# Nanobody substitutions against an Archaeoglobus nucleotidyltransferase domain-containing protein

The target, a nucleotidyltransferase domain-containing protein from Archaeoglobus sp.: MTTDVRAHTVDESEREKIVKKLTEVLRGKEEVIFAYLHGSFLTGNFRDVDVAVYLTESKDVSYELNLEVELKEILKLPVDVRILNSAPLSFRFNVIKNGLILFSRDERARSEFESKTISEYHDFAYFRKRYRREALGI

The starting nanobody, numbered sequentially like the target: EVQLVESGGGVVQPGGSLRLSCVASRISISFSNMAWYRQTPGNQRDWLATIYVAGDTNYADSVKGRFTVSRDNAKNTVYLQMNSLRPEDTALYYCRDDFRDYWGQGTLVTVSS

Predicted structure:
């Protein structure tokens, strides 16, 4: 049985149209302060369009699922939505490091979010590296 | 090799205007956030403006209302229109691909009477 889980490839013109439409939809949602595009859509073949959003206040998983359905209907592509406000540290850092910011309605808030995430990540990495060296001998 | 090449710098009187261009090669800017920075001797580079992939823009307060960033993806080019230039705008101006972290070599702008 063949699973129809297909990696997608789009040309540059189609990619630009997808990004413009995605940005338009997200910008129209007042609760979305800023958003990133991340994952394999940025680099070539992709299974999903991966989107990370930072909201005025954290919301539950139903927000993510509802937005995914809406975006899939509009884009005609699978979409994965993740809320950044309480996402795991390593995910937040990966999105900041490797993602593409789509828009921001509050650059001070975005700068603070990025600075805090980077600082937390560096503190975590330092502690983990020191613990491994001192406790585990590696 | 990837290159970003700035041009359009020169000498201009206070109150004048210049338009800088940044042409990219070996990469497409269509899927990137592009930015302009400037640097004076002995100082760090200052961010000026960003144009995002979908066309939104943000500006540093020091240039807001005077500078305009734009892009022409078909020409693989980013522009910085600089109006109402002041002596403190004298600097080396750099283009940057903020997503891929590529920098140009810079173009010099001198504002003096």
């Amino acid at each position: 049985m063949t699973t129809d889980v297909r990696a997608h490839t789009v040309d540059e013109s189609e990619r630009e149209k997808i990004v413009k439409k995605l940005t338009e939809v997200l910008r129209g949602k007042e609760e979305v302060i800023f958003a990133y595009l991340h994952g394999s859509f940025l680099t070539g073949n992709f299974r999903d369009v991966d989107v990370a959003v930072y909201l005025t206040e954290s919301k539950d998983v139903s927000y993510e699922l509802n937005l995914e359905v809406e975006l899939k209907e509009i884009l005609k592509l699978p979409v994965d939505v993740r809320i950044l406000n309480s996402a795991p540290l390593s995910f937040r850092f990966n999105v900041i490091k490797n993602g593409l910011i789509l828009f921001s309605r509050d650059e001070r808030a975005r700068s603070e979010f990025e600075s805090k995430t980077i600082s937390e990540y560096h503190d975590f990495a330092y502690f983990r590296k020191r613990y491994r060296r001192e406790a585990l001998g590696i | 090799e990837v290159q970003l090449v700035e041009s359009g710098g020169g000498v201009v009187q206070p109150g004048g205007s210049l338009r800088l261009s940044c042409v990219a090669s070996r990469i497409s800017i269509s899927f990137s956030n592009m930015a302009w920075y400037r640097q004076t001797p002995g100082n760090q580079r200052d961010w000026l403006a960003t144009i995002y992939v979908a066309g939104d823009t943000n500006y540093a307060d020091s240039v807001k209302g005077r500078f305009t960033v734009s892009r022409d993806n078909a020409k693989n080019t980013v522009y910085l229109q600089m109006n109402s230039l002041r002596p403190e705008d004298t600097a080396l101006y750099y283009c940057r691909d903020d997503f891929r972290d590529y920098w140009g070599q810079g173009t010099l702008v001198t504002v003096s009477s």

All structures and binding changes described here are computed predictions, not experimental observations.

## Asp56Ser/Asn58Thr

Is Asp56Ser/Asn58Thr predicted to strengthen or weaken the complex with the target?

It weakens it greatly. In the starting design, our first reference, these CDR2 residues both reach the target: Asp56 forms a salt bridge with Arg27, and Asn58 rests against Glu107. The mutant has no reliable pose. Shorter side chains may fall short of both partners, but neither substitution can be blamed individually.

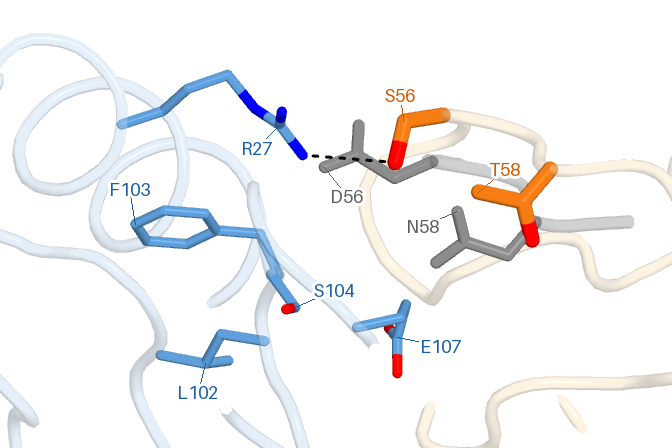
Asp56Ser/Asn58Thr near target Arg27, Ser104 and Glu107, with old side chains gray, new ones orange and target residues blue. The close-ups each come from a single predicted structure, whose polar contacts are dashed; the text follows the consensus of the predictions, so the two can differ.

## Asp56Tyr

Is the Asp56Tyr mutant a stronger predicted binder than the reference?

Yes, stronger. The salt bridge gives way to a ring lying against Thr23 and Arg27 on a target helix, suggesting that surface coverage is worth more here than charge pairing. Binder Asn58 gains hydrogen bonds to target Glu107 and the Ser104 backbone, while binder Ser28 loses its bond to Glu12. This mutant becomes the reference.

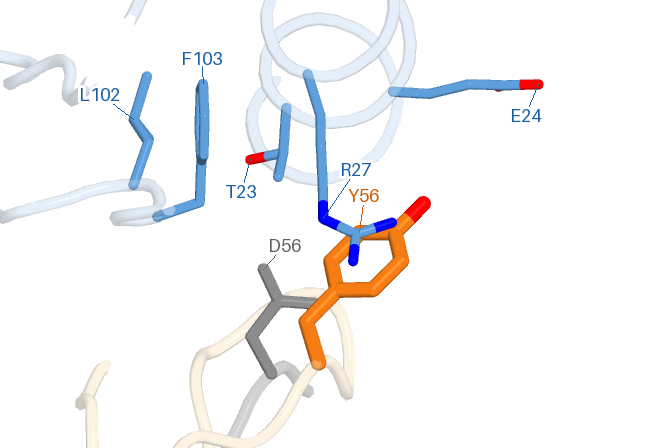
Asp56Tyr beside target Thr23, Glu24 and Arg27.

## Tyr56Trp

Does Tyr56Trp weaken the modelled interaction between binder and target?

Yes, it weakens it sharply. Tryptophan keeps the contact with target Arg27 but loses Thr23, and binder Tyr52 comes away from target Leu102. The larger ring system probably sits less comfortably on the helix, so tyrosine stays.

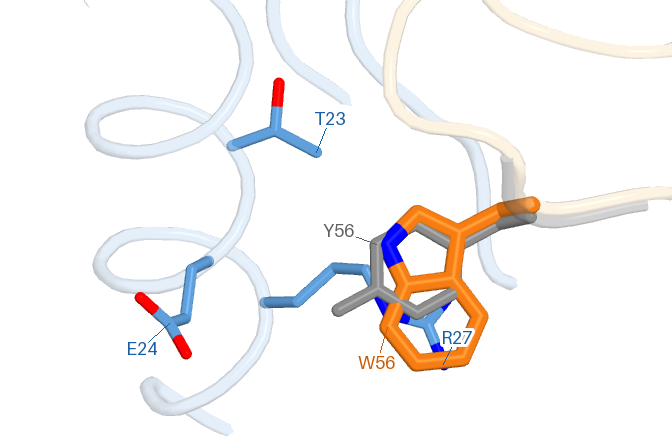
Tyr56Trp beside target Thr23, Glu24 and Arg27.

## Tyr56Leu/Asn58Ser

Should Tyr56Leu/Asn58Ser strengthen or weaken the complex?

It is predicted to weaken it greatly, and no dependable pose emerges. Leucine lacks the flat ring that covers target Thr23 and Arg27, and serine may be too short for the hydrogen bonds to Ser104 and Glu107. Either loss could be responsible.

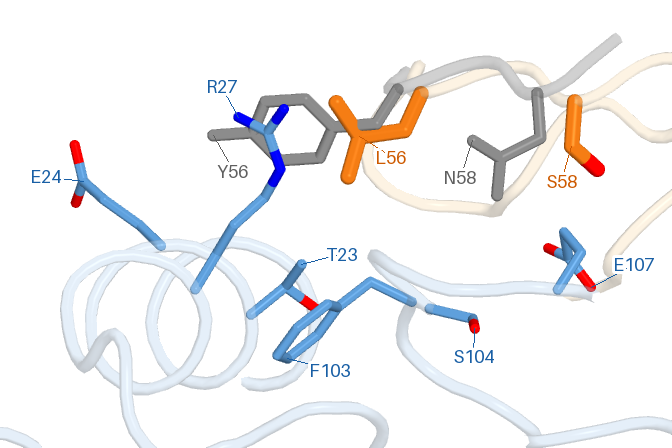
Tyr56Leu/Asn58Ser with target Thr23, Arg27, Ser104 and Glu107.

## Asn33Ile/Val53Trp

Is Asn33Ile/Val53Trp expected to bind more strongly than the reference?

No, far more weakly. Asn33 in CDR1 hydrogen-bonds to the backbone of Ile101 in a target strand, which an isoleucine side chain cannot do. Val53 in CDR2 fits against target Val19 and Leu100, where tryptophan may be too bulky. The mutant's placement is uncertain, so both explanations remain inferences.

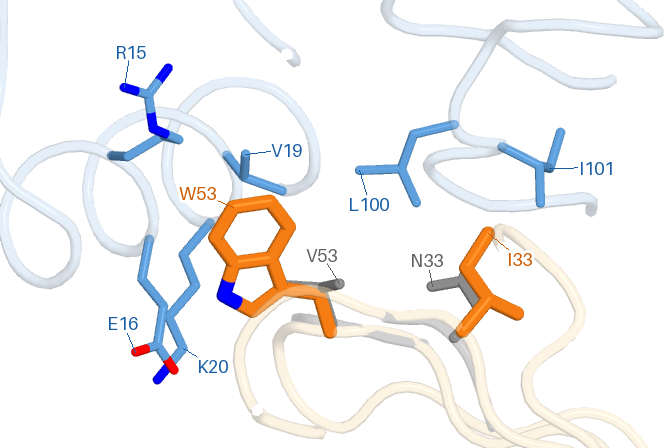
Asn33Ile/Val53Trp overlaid on the reference pose, near target Val19, Leu100 and Ile101.

## Phe31Val/Val53Ala

Does Phe31Val/Val53Ala weaken the predicted interaction?

Yes, it weakens it. Phe31 in CDR1 occupies a largely hydrophobic patch formed by target Arg15, Val19, Phe41, Leu42 and Leu100, whereas valine reaches only Arg15. Ala53 merely grazes target Val19 and Leu100. Shrinking both side chains apparently leaves the patch underfilled, and a new hydrogen bond from binder Ser30 to target Glu12 does not compensate.

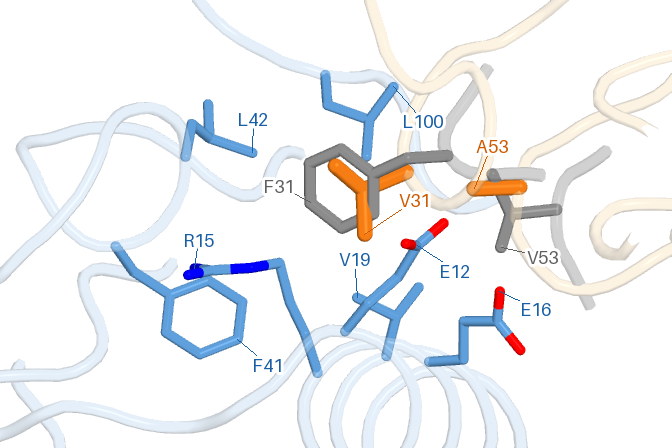
Phe31Val/Val53Ala with target Arg15, Val19, Phe41, Leu42 and Leu100.

## Phe31Tyr/Asn58Thr

In the model, does Phe31Tyr/Asn58Thr strengthen or weaken the complex?

It weakens it severely, leaving no trustworthy pose. Tyrosine would bring a hydroxyl into the greasy patch around target Val19 and Leu100, while threonine removes the amide that bonds to Ser104 and Glu107. Both are plausible costs.

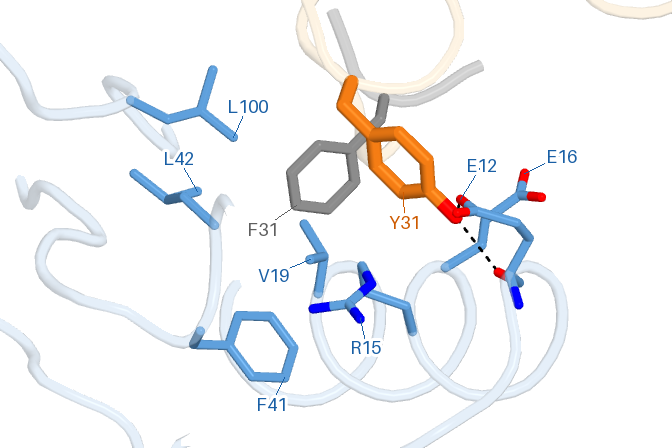
Phe31Tyr among target Arg15, Val19, Phe41, Leu42 and Leu100.

## Tyr52Arg

Is the Tyr52Arg mutant a stronger predicted binder than the reference?

No, much weaker. Tyr52 in CDR2 lies along target strand residues Ile101, Leu102 and Phe103 and hydrogen-bonds to Glu107. Arginine could in principle pair with that glutamate, yet the mutant finds no convincing pose. The ring's fit against the strand probably matters more than a complementary charge.

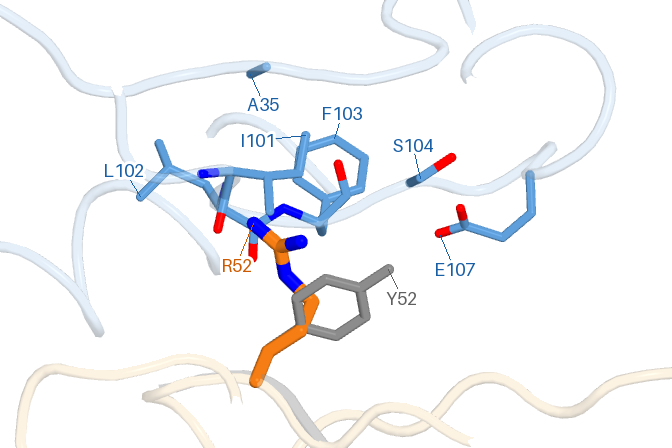
Tyr52Arg overlaid on the reference pose, near target Ile101, Leu102, Phe103 and Glu107.

## Phe31His/Asn58His

Is Phe31His/Asn58His expected to weaken the interaction?

Yes, drastically, and the binder cannot be placed with confidence. Histidine is more polar than phenylalanine and may suit the patch at target Val19 and Leu100 poorly. At binder position 58, its ring may miss the hydrogen bonds asparagine makes to Ser104 and Glu107. The effects cannot be separated.

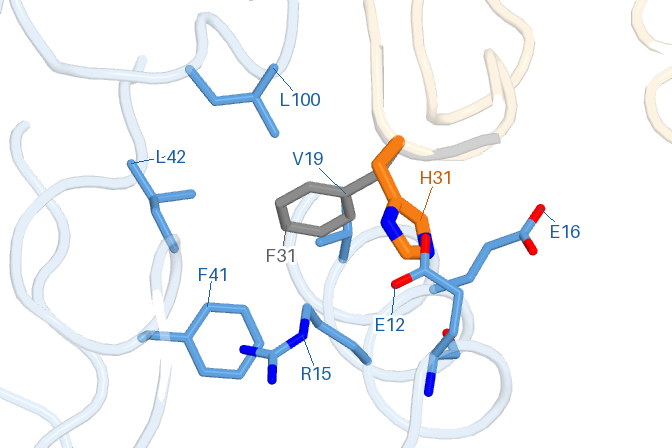
Phe31His overlaid on the reference pose, among target Val19, Phe41, Leu42 and Leu100.

## Tyr52Gln/Tyr56Ile

Is Tyr52Gln/Tyr56Ile predicted to strengthen or weaken the complex?

It weakens it greatly, with no settled pose. CDR2 gives up both the ring on the target's Ile101–Phe103 strand and the ring on Thr23 and Arg27. Flexible glutamine and branched isoleucine presumably cannot supply the same broad surfaces.

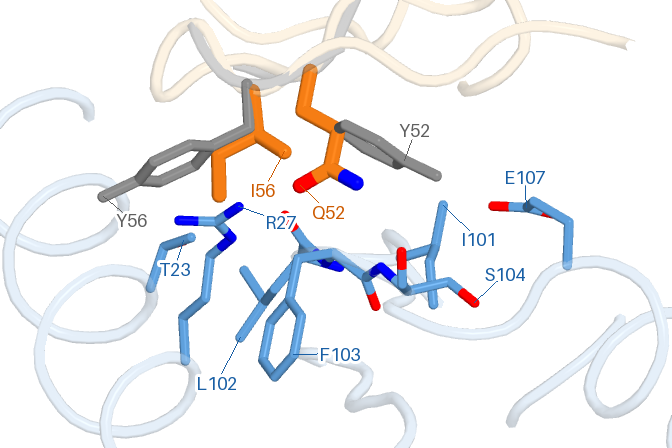
Tyr52Gln/Tyr56Ile overlaid on the reference pose, with target Thr23, Arg27, Ile101, Phe103 and Glu107.

## Ser32Thr/Phe99Trp

Is Ser32Thr/Phe99Trp modelled as a stronger binder than the reference?

Yes, stronger. In CDR3, Phe99 touches target Gly99 and Leu100. Tryptophan packs against Leu42 and Leu100 and hydrogen-bonds to the backbone of Asn98 and Gly99, using a ring NH that phenylalanine lacks. Binder position 32 in CDR1 makes no lasting target contact before or after, so tryptophan is the likelier contributor, though it is not tested alone. Both substitutions enter the reference.

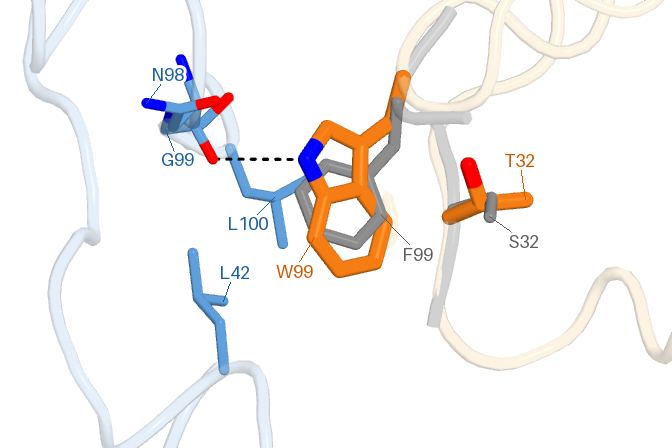
Ser32Thr/Phe99Trp near target Leu42, Asn98, Gly99 and Leu100.

## Ser28Asp/Asn33Lys

Does Ser28Asp/Asn33Lys weaken the modelled interaction?

Yes, heavily, and no reliable pose remains. Ser28 in CDR1 only brushes target Glu12, but aspartate would place a like charge nearby. Lysine is longer than Asn33 and may be unable to keep its close hydrogen bond to the target's Ile101 backbone. Which matters more is unresolved.

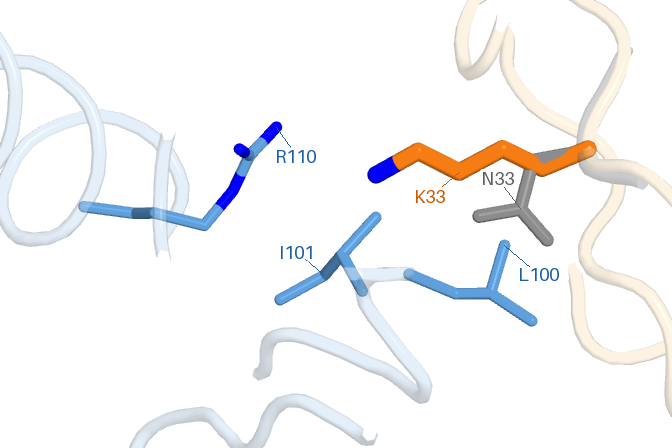
Asn33Lys overlaid on the reference pose, near target Leu100, Ile101 and Arg110.

## Phe31Tyr/Tyr52His

Should Phe31Tyr/Tyr52His strengthen or weaken the complex?

It is predicted to weaken it greatly, leaving the pose in doubt. Position 31 again gains a hydroxyl beside target Leu42 and Leu100. Histidine at 52 may be too small to both cover the target strand and reach Glu107. Keeping aromatic rings at both positions is apparently not enough.

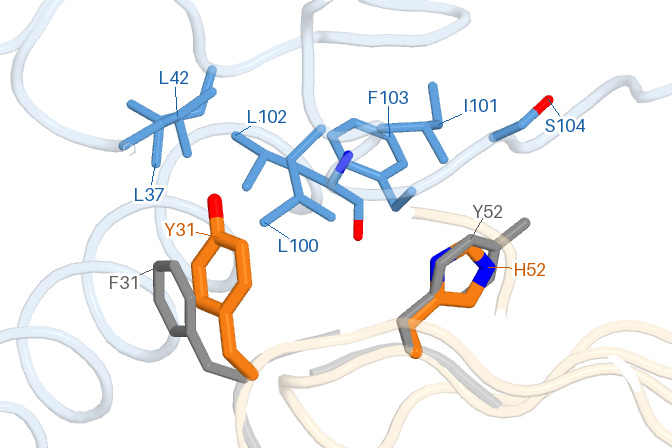
Phe31Tyr/Tyr52His overlaid on the reference pose, with target Leu42, Leu100, Ile101 and Phe103.

## Phe31Met/Asn33Thr

Is Phe31Met/Asn33Thr expected to bind more strongly than the reference?

Yes, more strongly. Met31 keeps target Arg15 and Val19 and adds Glu16, but gives up Leu42 and Leu100. Thr33 preserves the hydrogen bond to the target's Ile101 backbone and also packs against that residue, while binder Val53 gains contact with Leu100. A flexible nonpolar chain and a compact hydrogen-bonding residue may let the loops settle better, although neither earns sole credit. This mutant becomes the reference.

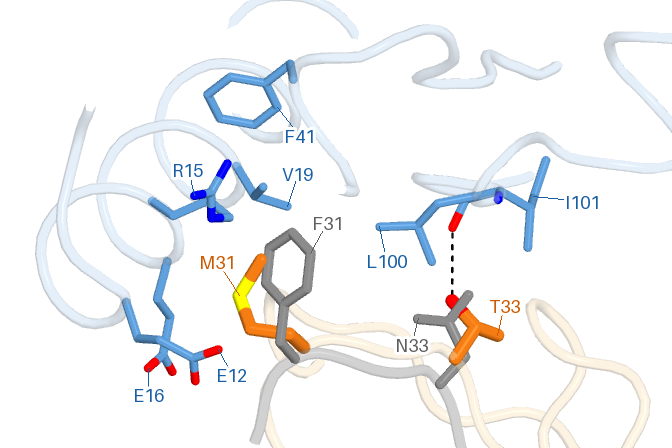
Phe31Met/Asn33Thr with target Arg15, Glu16, Val19, Leu100 and Ile101.

## Ala54Gln/Tyr56Trp

Does Ala54Gln/Tyr56Trp weaken the predicted interaction?

Yes, by a wide margin. In CDR2, Gln54 touches target Lys20 and Thr23 just as alanine does, and Trp56 retains tyrosine's partners, Thr23 and Arg27. The contacts do not explain the drop, though it agrees with the earlier result for Tyr56Trp alone.

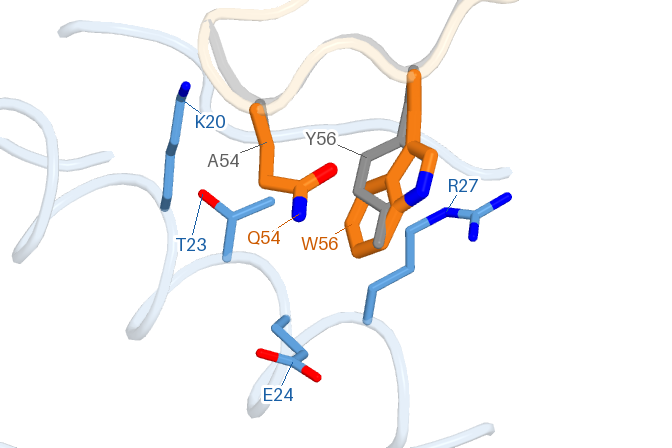
Ala54Gln/Tyr56Trp beside target Lys20, Thr23, Glu24 and Arg27.

## Ala54Gln

Is Ala54Gln alone predicted to strengthen or weaken the complex?

It weakens it, though less than when paired with Tyr56Trp, implying that tryptophan adds its own cost. Glutamine keeps target Lys20 and Thr23, and binder Val53 gains contact with Lys20, so no lost contact accounts for the result. Perhaps a long polar chain fits awkwardly so close to the helix. Alanine stays.

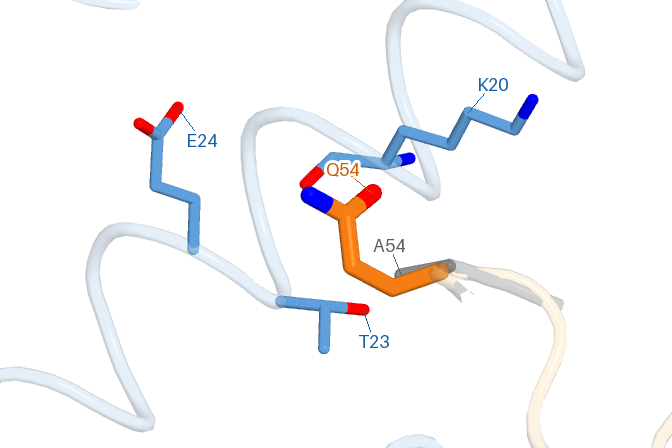
Ala54Gln beside target Lys20, Thr23 and Glu24.

## The resulting design

The best design carries Phe31Met/Ser32Thr/Asn33Thr/Asp56Tyr/Phe99Trp. It has a confidently modelled interface and is predicted to bind far better than the starting nanobody.

Its sequence: EVQLVESGGGVVQPGGSLRLSCVASRISISMTTMAWYRQTPGNQRDWLATIYVAGYTNYADSVKGRFTVSRDNAKNTVYLQMNSLRPEDTALYYCRDDWRDYWGQGTLVTVSS

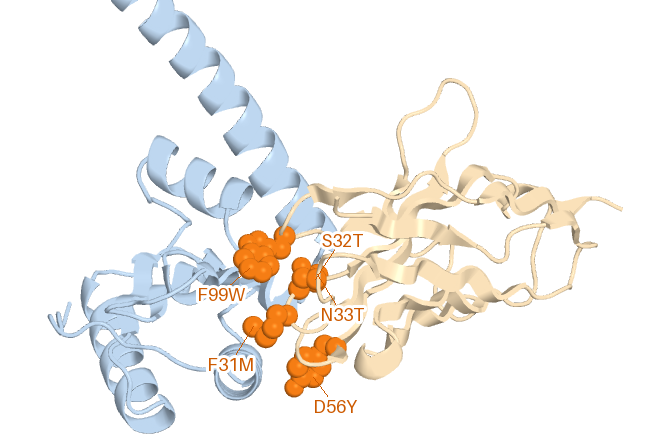
The whole final complex, with the target pale blue, the binder pale orange and side chains that differ from the start as orange spheres.

## What this target wants from a binder

Along the target helix from Arg15 to Arg27, the predictions favor close packing. Binder position 31 suits a sizeable nonpolar side chain, with methionine in the best design. Val53 spans target Val19 and Leu100, a small Ala54 sits against Lys20 and Thr23, and Tyr56 covers Thr23 and Arg27, outperforming both aspartate and tryptophan.

Along the target's Asn98–Glu107 stretch, they favor packing combined with hydrogen bonds, often to the backbone. Binder Trp99 bonds to Asn98 while contacting Leu42 and Leu100, and compact, polar Thr33 bonds to Ile101. Tyr52 covers the strand and bonds to Glu107. Asn58 bonds to Ser104 and, with framework Trp47, rests against Glu107.

The clearest substitutions to avoid, each tested alone, are arginine at binder position 52, glutamine at 54 and tryptophan at 56. Evidence from paired substitutions is less certain, but the predictions also disfavor polar rings or valine at 31, isoleucine or lysine at 33, a much larger or smaller residue at 53, and replacing Asn58.